Interviewer: A tyrosine sits on a loop of our target, a PCI domain-containing protein from Pentapetalae, beside helices that mix hydrophobic and charged side chains.

The target sequence is: MDMHIELYYCRFEAFKILAKNYLNLDSHLLLGEIETLLEETNMTPADVAENLMVKDGVDGSLKGLIRALEQMKLNQHSDEQEKEINK

The starting minibinder is: SREKEEFIKFLEMLINMVEDIMKLEGDDWKEGVSMLIELVKHKKRKLPGYSEDFDRIINAAIEAYNSDDKDAQKFLRKLKKILEEILEEV

Co-folded model of the target and the binder:
């Protein structure tokens, strides 16, 4: 076992670098919402990058990412409910 | 080839990302390096013909990730240099 690199999930500082490189973006109204969603979900940087590569303009790409993050959060909630029922 | 062009574009993006990571304050650069490692591992699976180059990049990035904050700039410059050397060879 070589080394344990902590968490492969994208957090906000990494996301900002991705947004700069893929969207040429330094600031945006939606970044605060994305920061919160990234803390509540576990999306990899590669998956975030794929969402940012969708060619719907900056707003479309960011809204698409938000939708993907919200779906992940909903799936986590459904899984937790299923576990409680199957106790 | 398309794979070679994809590899070159990816290297150019990684060089820009290392430069951005070098501008981060505090411990935030570790988060940036961790992200870079994940992106490279993911791309390695898609472009297996460049696996040796990707492993060289991953090893340099892991070395940077494990460095103390006072040495971070040194290892990030080394990572950038390795990326530039690979780009020249392509």
């Amino acid at each position: 076992m070589d080394m344990h690199i902590e968490l492969y999930y994208c957090r906000f500082e990494a996301f900002k670098i991705l947004a700069k490189n893929y969207l040429n973006l330094d600031s945006h109204l939606l970044l605060g919402e994305i920061e919160t969603l990234l803390e509540e979900t576990n999306m990899t940087p590669a998956d975030v990058a794929e969402n940012l590569m969708v060619k719907d303009g900056v707003d479309g790409s960011l809204k698409g990412l938000i939708r993907a993050l919200e779906q992940m959060k909903l799936n986590q909630h459904s899984d937790e409910q299923e576990k409680e029922i199957n106790k | 080839s398309r794979e070679k062009e994809e590899f070159i574009k990816f290297l150019e993006m990684l060089i820009n990302m290392v430069e951005d990571i070098m501008k981060l304050e505090g411990d935030d650069w570790k988060e940036g390096v961790s992200m870079l490692i994940e992106l490279v591992k993911h791309k390695k699976r898609k472009l297996p013909g460049y696996s040796e180059d990707f492993d060289r990049i991953i090893n340099a990035a892991i070395e940077a990730y494990n460095s103390d904050d006072k040495d971070a700039q040194k290892f990030l410059r080394k990572l950038k240099k390795i990326l530039e050397e690979i780009l020249e060879e392509v």

What is the evidence?

Designer: Every structure and every effect on binding comes from computation, not experiment. Each variant is compared with the reference, the best design so far.

Interviewer: Binder Ser34 grazes target Glu6 and Leu7. Would S34N be preferred over the reference?

Designer: No, neither is predicted to bind better. Asparagine reaches target Ile5 and Leu7 and hydrogen-bonds to the Leu7 backbone, to no net benefit. Serine stays.

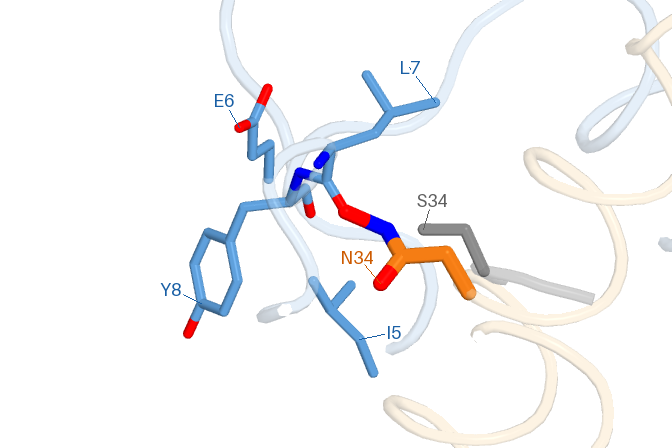
S34N near target Ile5, Leu7 and Tyr8, with the old side chain gray, the new one orange and target residues blue. The close-ups each come from a single predicted structure, whose polar contacts are dashed; the description keeps to bonds found in a majority of the models.

Interviewer: Binder Asp20 touches target Ile17, forms a salt bridge with Lys20 and hydrogen-bonds to Asn21. Does D20Q do anything to binding?

Designer: Yes, it weakens predicted binding. Glutamine still touches Ile17 and Lys20 but loses both polar links, which may be the cost here.

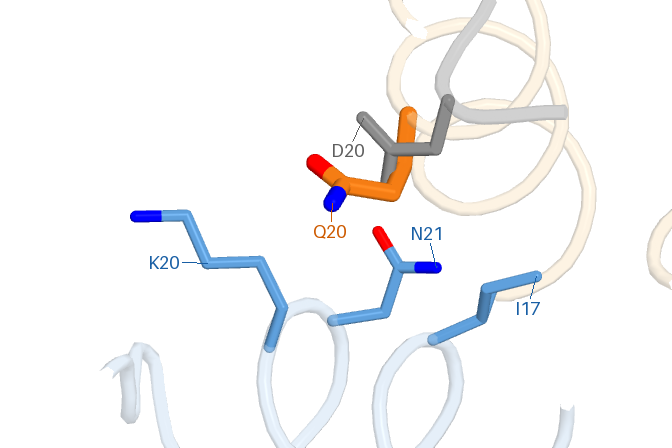
D20Q with target Ile17, Lys20 and Asn21.

Interviewer: Binder Met17 rests against target Ile17, Leu18 and Asn21, while binder Glu89 has no lasting contact. Is M17F/D20N/E89S, which also replaces that aspartate, likely to be stickier?

Designer: No, it is predicted to be far less sticky. No reliable pose emerges, and this variant cannot apportion the blame.

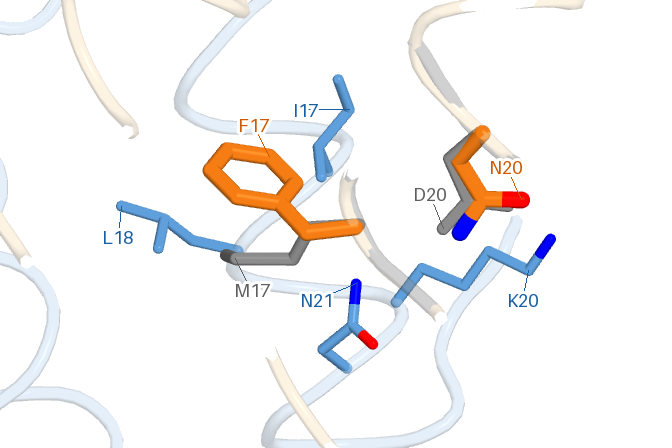
M17F and D20N overlaid on the reference pose, with target Ile17, Leu18, Lys20 and Asn21.

Interviewer: Would V33A/M35A/H42A make the binder better? Its Val33 makes no steady contact, Met35 covers target Ala14, Ile17, Leu18 and Pro45, and His42 touches target Ala46.

Designer: Probably not; it looks unchanged. Ala35 keeps only Pro45 and Ala42 skims Ala46, but binder Leu39 now reaches target Leu18, perhaps compensating.

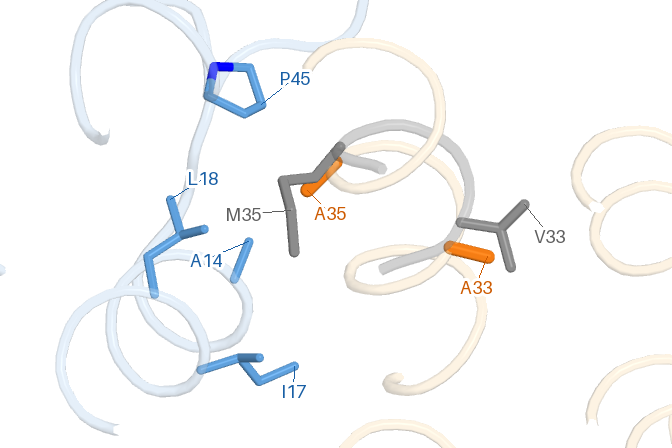
M35A and V33A with target Ala14, Ile17, Leu18 and Pro45.

Interviewer: Leu24, in a binder loop, brushes target Glu13 and Ile17. Would L24V be preferred?

Designer: No, the reference is predicted to bind better. Valine brushes only Ile17, and binder Asp20 loses its contact with that residue. Leucine's reach may suit this edge.

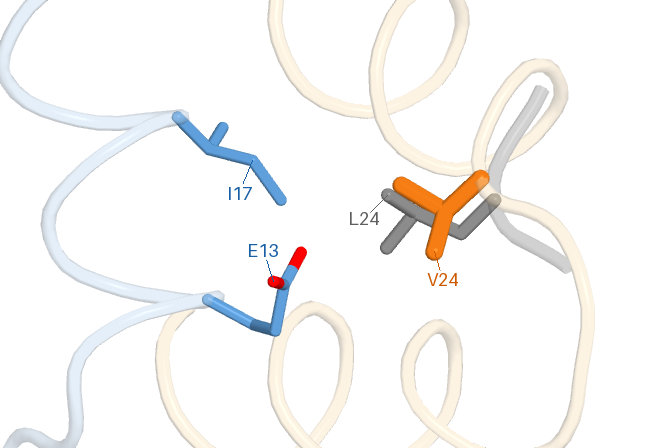
L24V with target Glu13 and Ile17.

Interviewer: Does M17F alone, replacing the methionine against target Ile17, Leu18 and Asn21, affect binding?

Designer: Yes, predicted binding weakens sharply, with no dependable pose. A rigid ring probably cannot fit where flexible methionine does, which could suffice to explain the earlier M17F combination.

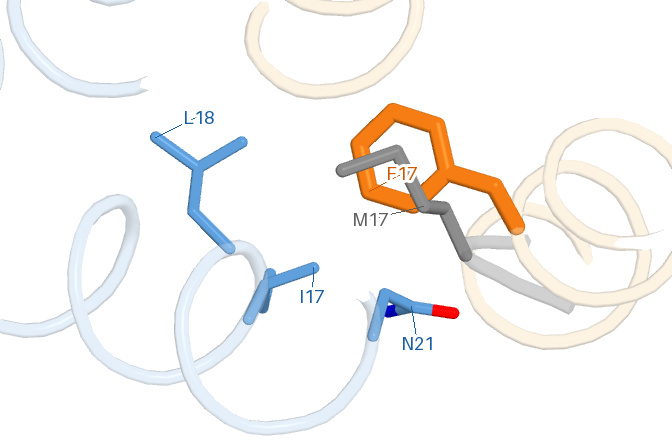
M17F with target Ile17, Leu18 and Asn21.

Interviewer: Is I21E/E31Y/I62P likely to be stickier? Binder Ile21 grazes target Ile17, and Ile62 touches target Met3 and Ile5. Binder Glu31 contacts target Arg11, Glu13 and Ala14, hydrogen-bonding to the backbone of the last two.

Designer: No, likely far less sticky, and the binder cannot be placed with confidence. Added charge, a bulky ring or proline in a helix could each be responsible.

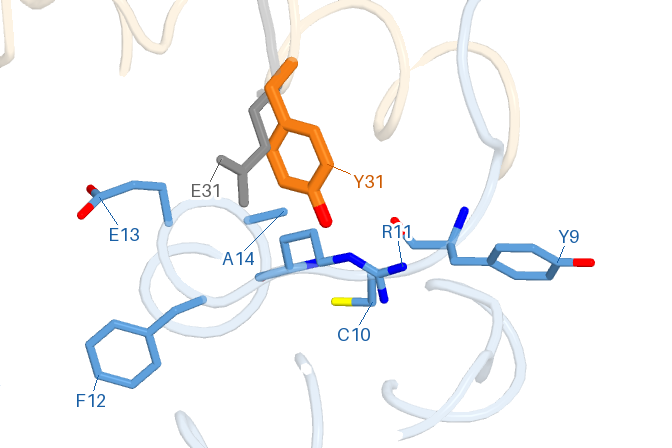
E31Y overlaid on the reference pose, with target Arg11, Glu13 and Ala14.

Interviewer: Would E31V, replacing only that backbone-bonding glutamate, make the binder better?

Designer: Probably not; it looks much worse, without a credible pose. Valine cannot accept hydrogen bonds from the target backbone, which suggests that glutamate anchors the binder there.

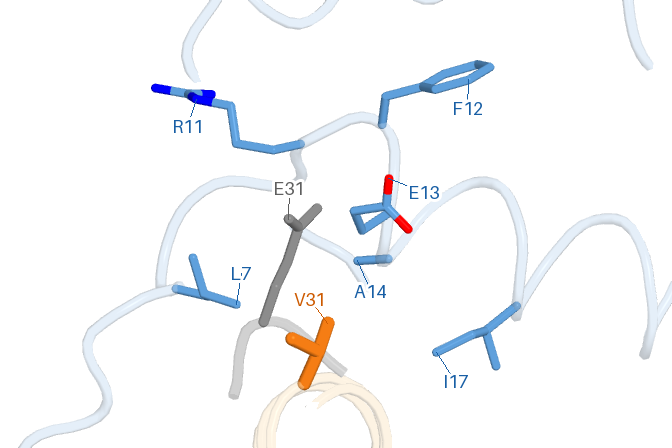
E31V with target Arg11, Phe12, Glu13 and Ala14.

Interviewer: Binder Lys41 has no persistent target contact. Would K41F be preferred?

Designer: No, the prediction favors the reference. Phenylalanine finds no steady partner either, and binder Ile62 loses target Ile5, so the effect may be indirect.

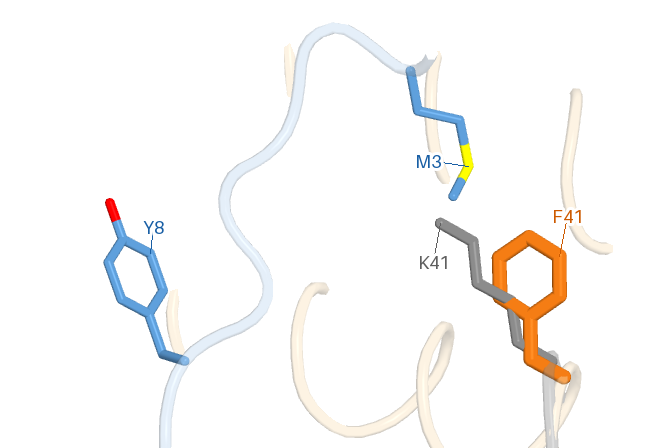
K41F with target Met3 and Tyr8.

Interviewer: Does I21T do anything, given that binder Ile21 only grazes target Ile17?

Designer: Yes, it strengthens predicted binding and becomes the reference. Threonine also just grazes Ile17. Binder Met17 gains target Tyr22, while Glu31 loses contact with target Arg11 and Ala14, and Ile62 with Ile5. The smaller side chain may let the binder resettle, but the contacts don't clearly explain the gain.

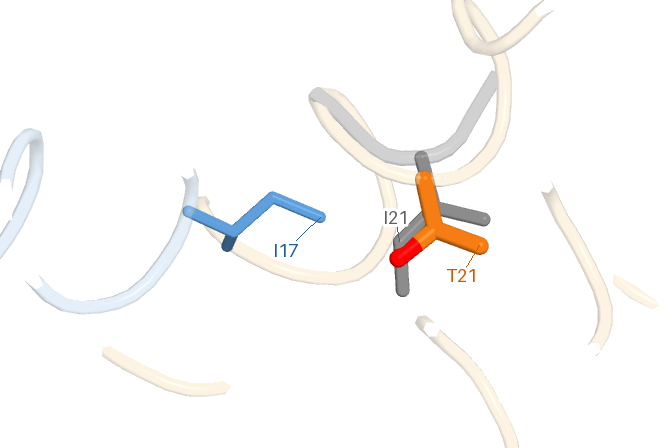
I21T with target Ile17.

Interviewer: Is L24F likely to be stickier than the leucine brushing target Glu13 and Ile17?

Designer: No, likely much less sticky, with no trustworthy pose. Since valine also does worse, this spot seems to suit leucine's size and shape.

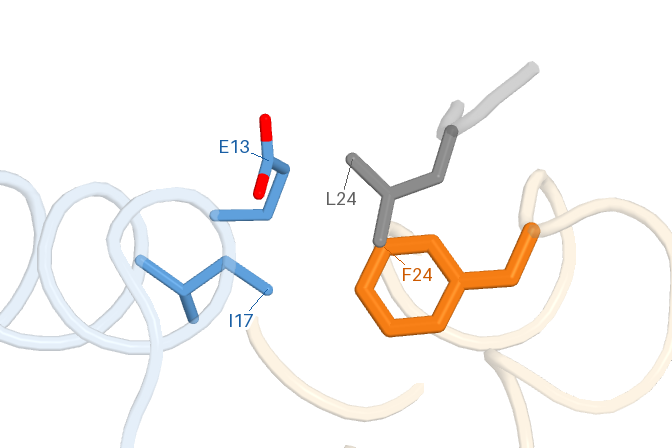
L24F with target Glu13 and Ile17.

Interviewer: Binder Glu38 now lies against target Tyr8 and Pro45. Would E38H make the binder better?

Designer: Probably not; it looks unchanged. Histidine keeps both contacts and hydrogen-bonds to the Tyr8 backbone, but binder Leu39 loses Pro45, possibly offsetting that. Glutamate stays.

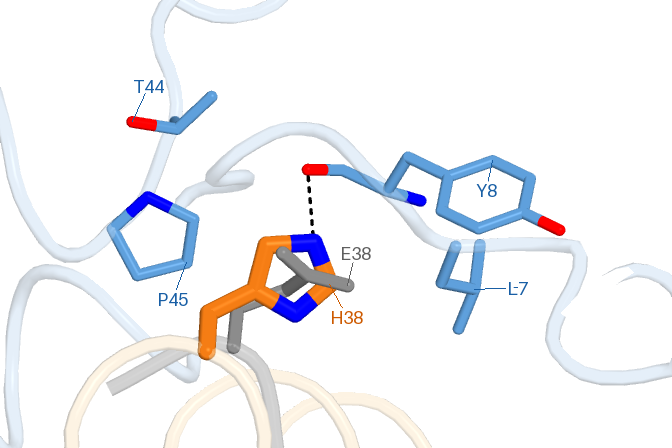
E38H with target Leu7, Tyr8, Thr44 and Pro45.

Interviewer: Binder Met13 touches target Tyr22, Glu31 bonds to the target Glu13 backbone, and His42 meets target Ala46. Would M13R/E31M/H42N be preferred?

Designer: No, the reference is predicted to bind far better. Arg13 adds a hydrogen bond to the target Asn21 backbone, and Asn42 keeps Ala46. Met31 touches Glu13 and Ala14 without the backbone bond, and binder Met17 loses target Leu18. The missing bond echoes E31V, though no substitution is isolated.

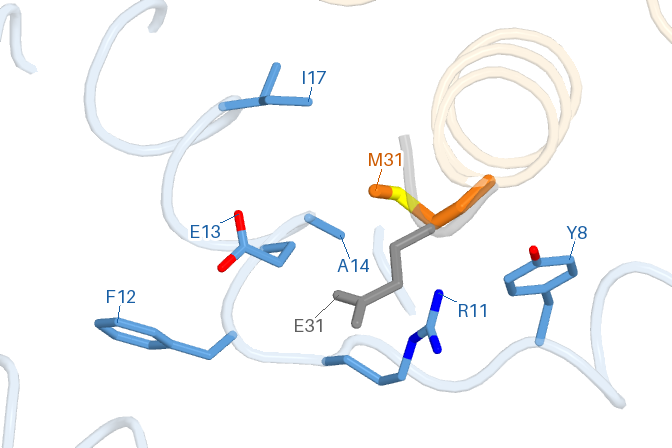
E31M with target Arg11, Glu13 and Ala14.

Interviewer: Does M13K/M17H/M35L affect binding? Together these binder methionines cover target Ala14, Ile17, Leu18, Asn21, Tyr22 and Pro45.

Designer: Yes, it greatly weakens predicted binding and leaves the pose uncertain. Polar groups on this largely hydrophobic patch are a plausible cause, but leucine's shape could also matter.

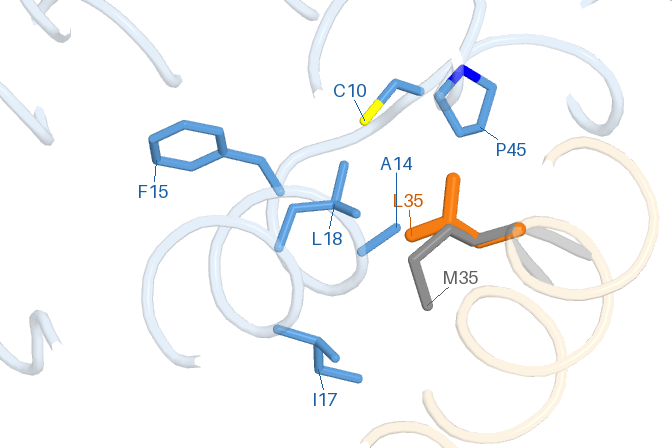
M35L overlaid on the reference pose, with target Ala14, Ile17, Leu18 and Pro45.

Interviewer: Is L24A/E31K/Y65F likely to be stickier? Binder Leu24 skims target Glu13 and Ile17, Glu31 holds the Glu13 backbone, and Tyr65 touches target Leu7.

Designer: No, likely far less sticky, with no convincing placement. Positions 24 and 31 are both sensitive when changed alone, so either could account for it.

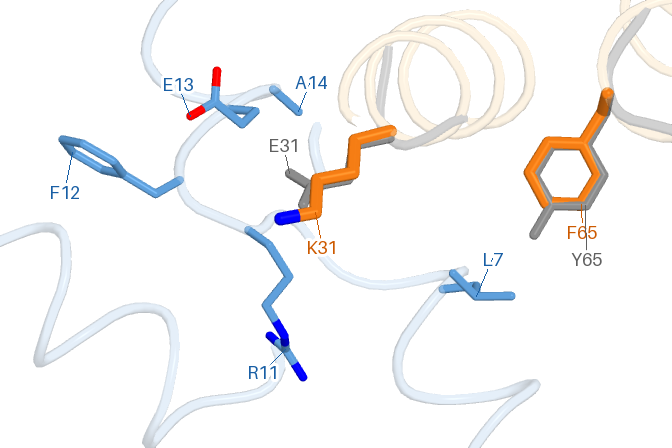
E31K and Y65F overlaid on the reference pose, with target Leu7, Arg11 and Glu13.

Interviewer: Would D20L/H42Y/Y65F make the binder better? Its Asp20 bonds to target Lys20 and Asn21, His42 touches Ala46, and Tyr65 touches Leu7.

Designer: Probably not; it looks far worse and yields no reliable pose. Leucine can make neither polar link, though the other substitutions may contribute.

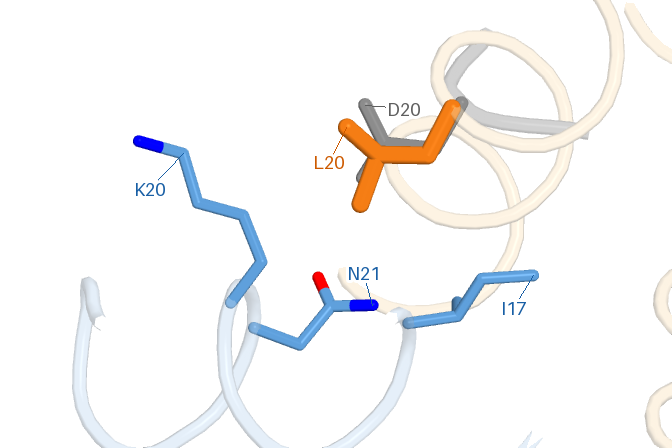
D20L overlaid on the reference pose, with target Ile17, Lys20 and Asn21.

Interviewer: Would D20Q/D28H/Y65F be preferred? Besides that same Asp20 and Tyr65, it replaces binder Asp28, which sits against the like-charged target Glu13.

Designer: Yes, it is predicted to bind better, and all three substitutions enter the reference. Gln20 lacks the salt bridge but this time hydrogen-bonds to target Asn21. His28 touches Glu13 without the repulsion, Phe65 keeps Leu7, and binder Lys23 no longer crowds target Lys20. Charge relief may help, but no single substitution earns the credit, and D20Q alone does worse in the starting design.

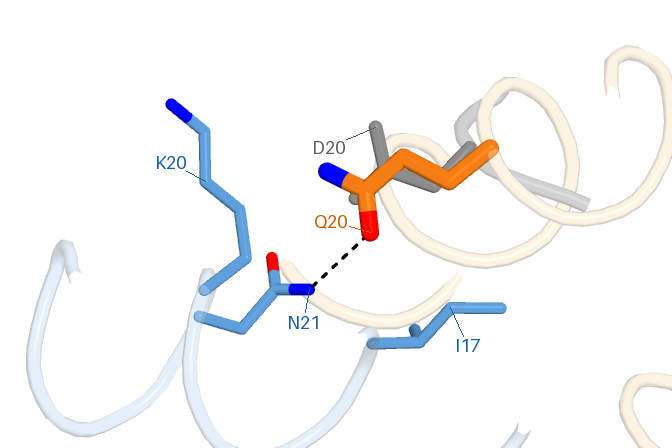
D20Q with target Ile17, Lys20 and Asn21.

Interviewer: In this reference, binder Glu38 touches only target Pro45. Does E38H do anything here?

Designer: Yes, it strengthens predicted binding and is carried forward. Histidine contacts target Leu7, Thr44 and Pro45 and bonds to the Tyr8 backbone. Binder Lys30 and Glu31 also gain Tyr8, and Ser34 shifts its backbone bond from Leu7 to Tyr8. The same substitution is neutral earlier, so the gain probably depends on neighbors gathering around this loop.

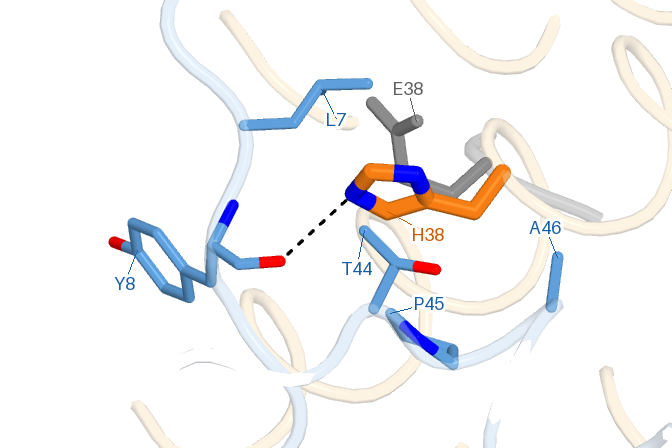
E38H with target Leu7, Tyr8, Thr44 and Pro45.

Interviewer: Binder Met35 still covers target Ala14, Ile17, Leu18 and Pro45. Is M35R likely to be stickier?

Designer: No, likely much less sticky, and no firm pose appears. Alanine is tolerated here in combination, so burying a large charged group is probably the trouble, more than losing methionine.

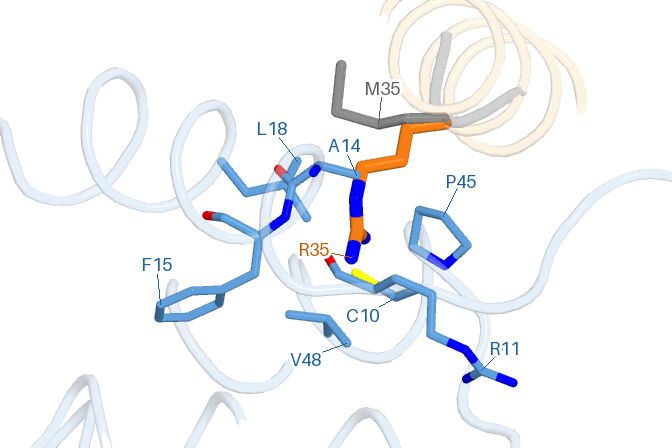
M35R overlaid on the reference pose, with target Ala14, Leu18 and Pro45.

Interviewer: Which design is best overall?

Designer: The one carrying D20Q/I21T/D28H/E38H/Y65F. It is predicted to bind far better than the start, with a confidently modelled interface.

Its sequence is: SREKEEFIKFLEMLINMVEQTMKLEGDHWKEGVSMLIHLVKHKKRKLPGYSEDFDRIINAAIEAFNSDDKDAQKFLRKLKKILEEILEEV

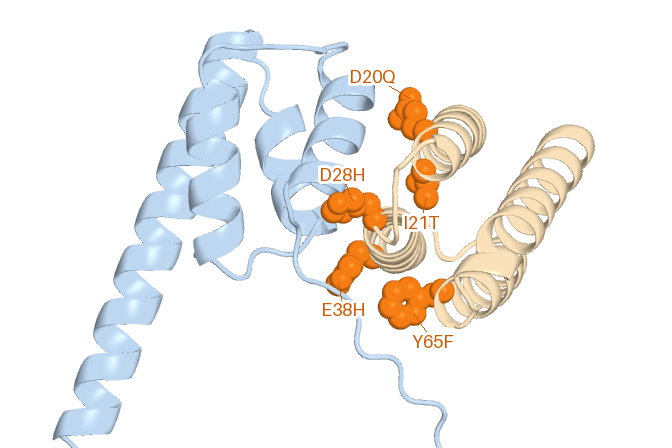
The final complex, with the target pale blue, the binder pale orange and side chains that differ from the start as orange spheres.

Interviewer: What does this target want from a binder?

Designer: The predictions favor flexible hydrophobic side chains over target Ile17 and Leu18, with methionine at binder position 17 and an uncharged residue at 35. They favor Leu24 and the small Thr21 nearby, and Glu31 bonding to the target Glu13 backbone. As a set, Gln20 bonding to target Asn21, His28 beside Glu13 and Phe65 against Leu7 do well, and in their company so does His38 at the target's Tyr8 loop. The predictions argue against phenylalanine at 17, 24 or 41, valine at 24 or 31, and arginine at 35. An added hydrogen bond does not guarantee a gain, and a substitution's value can change with its neighbors.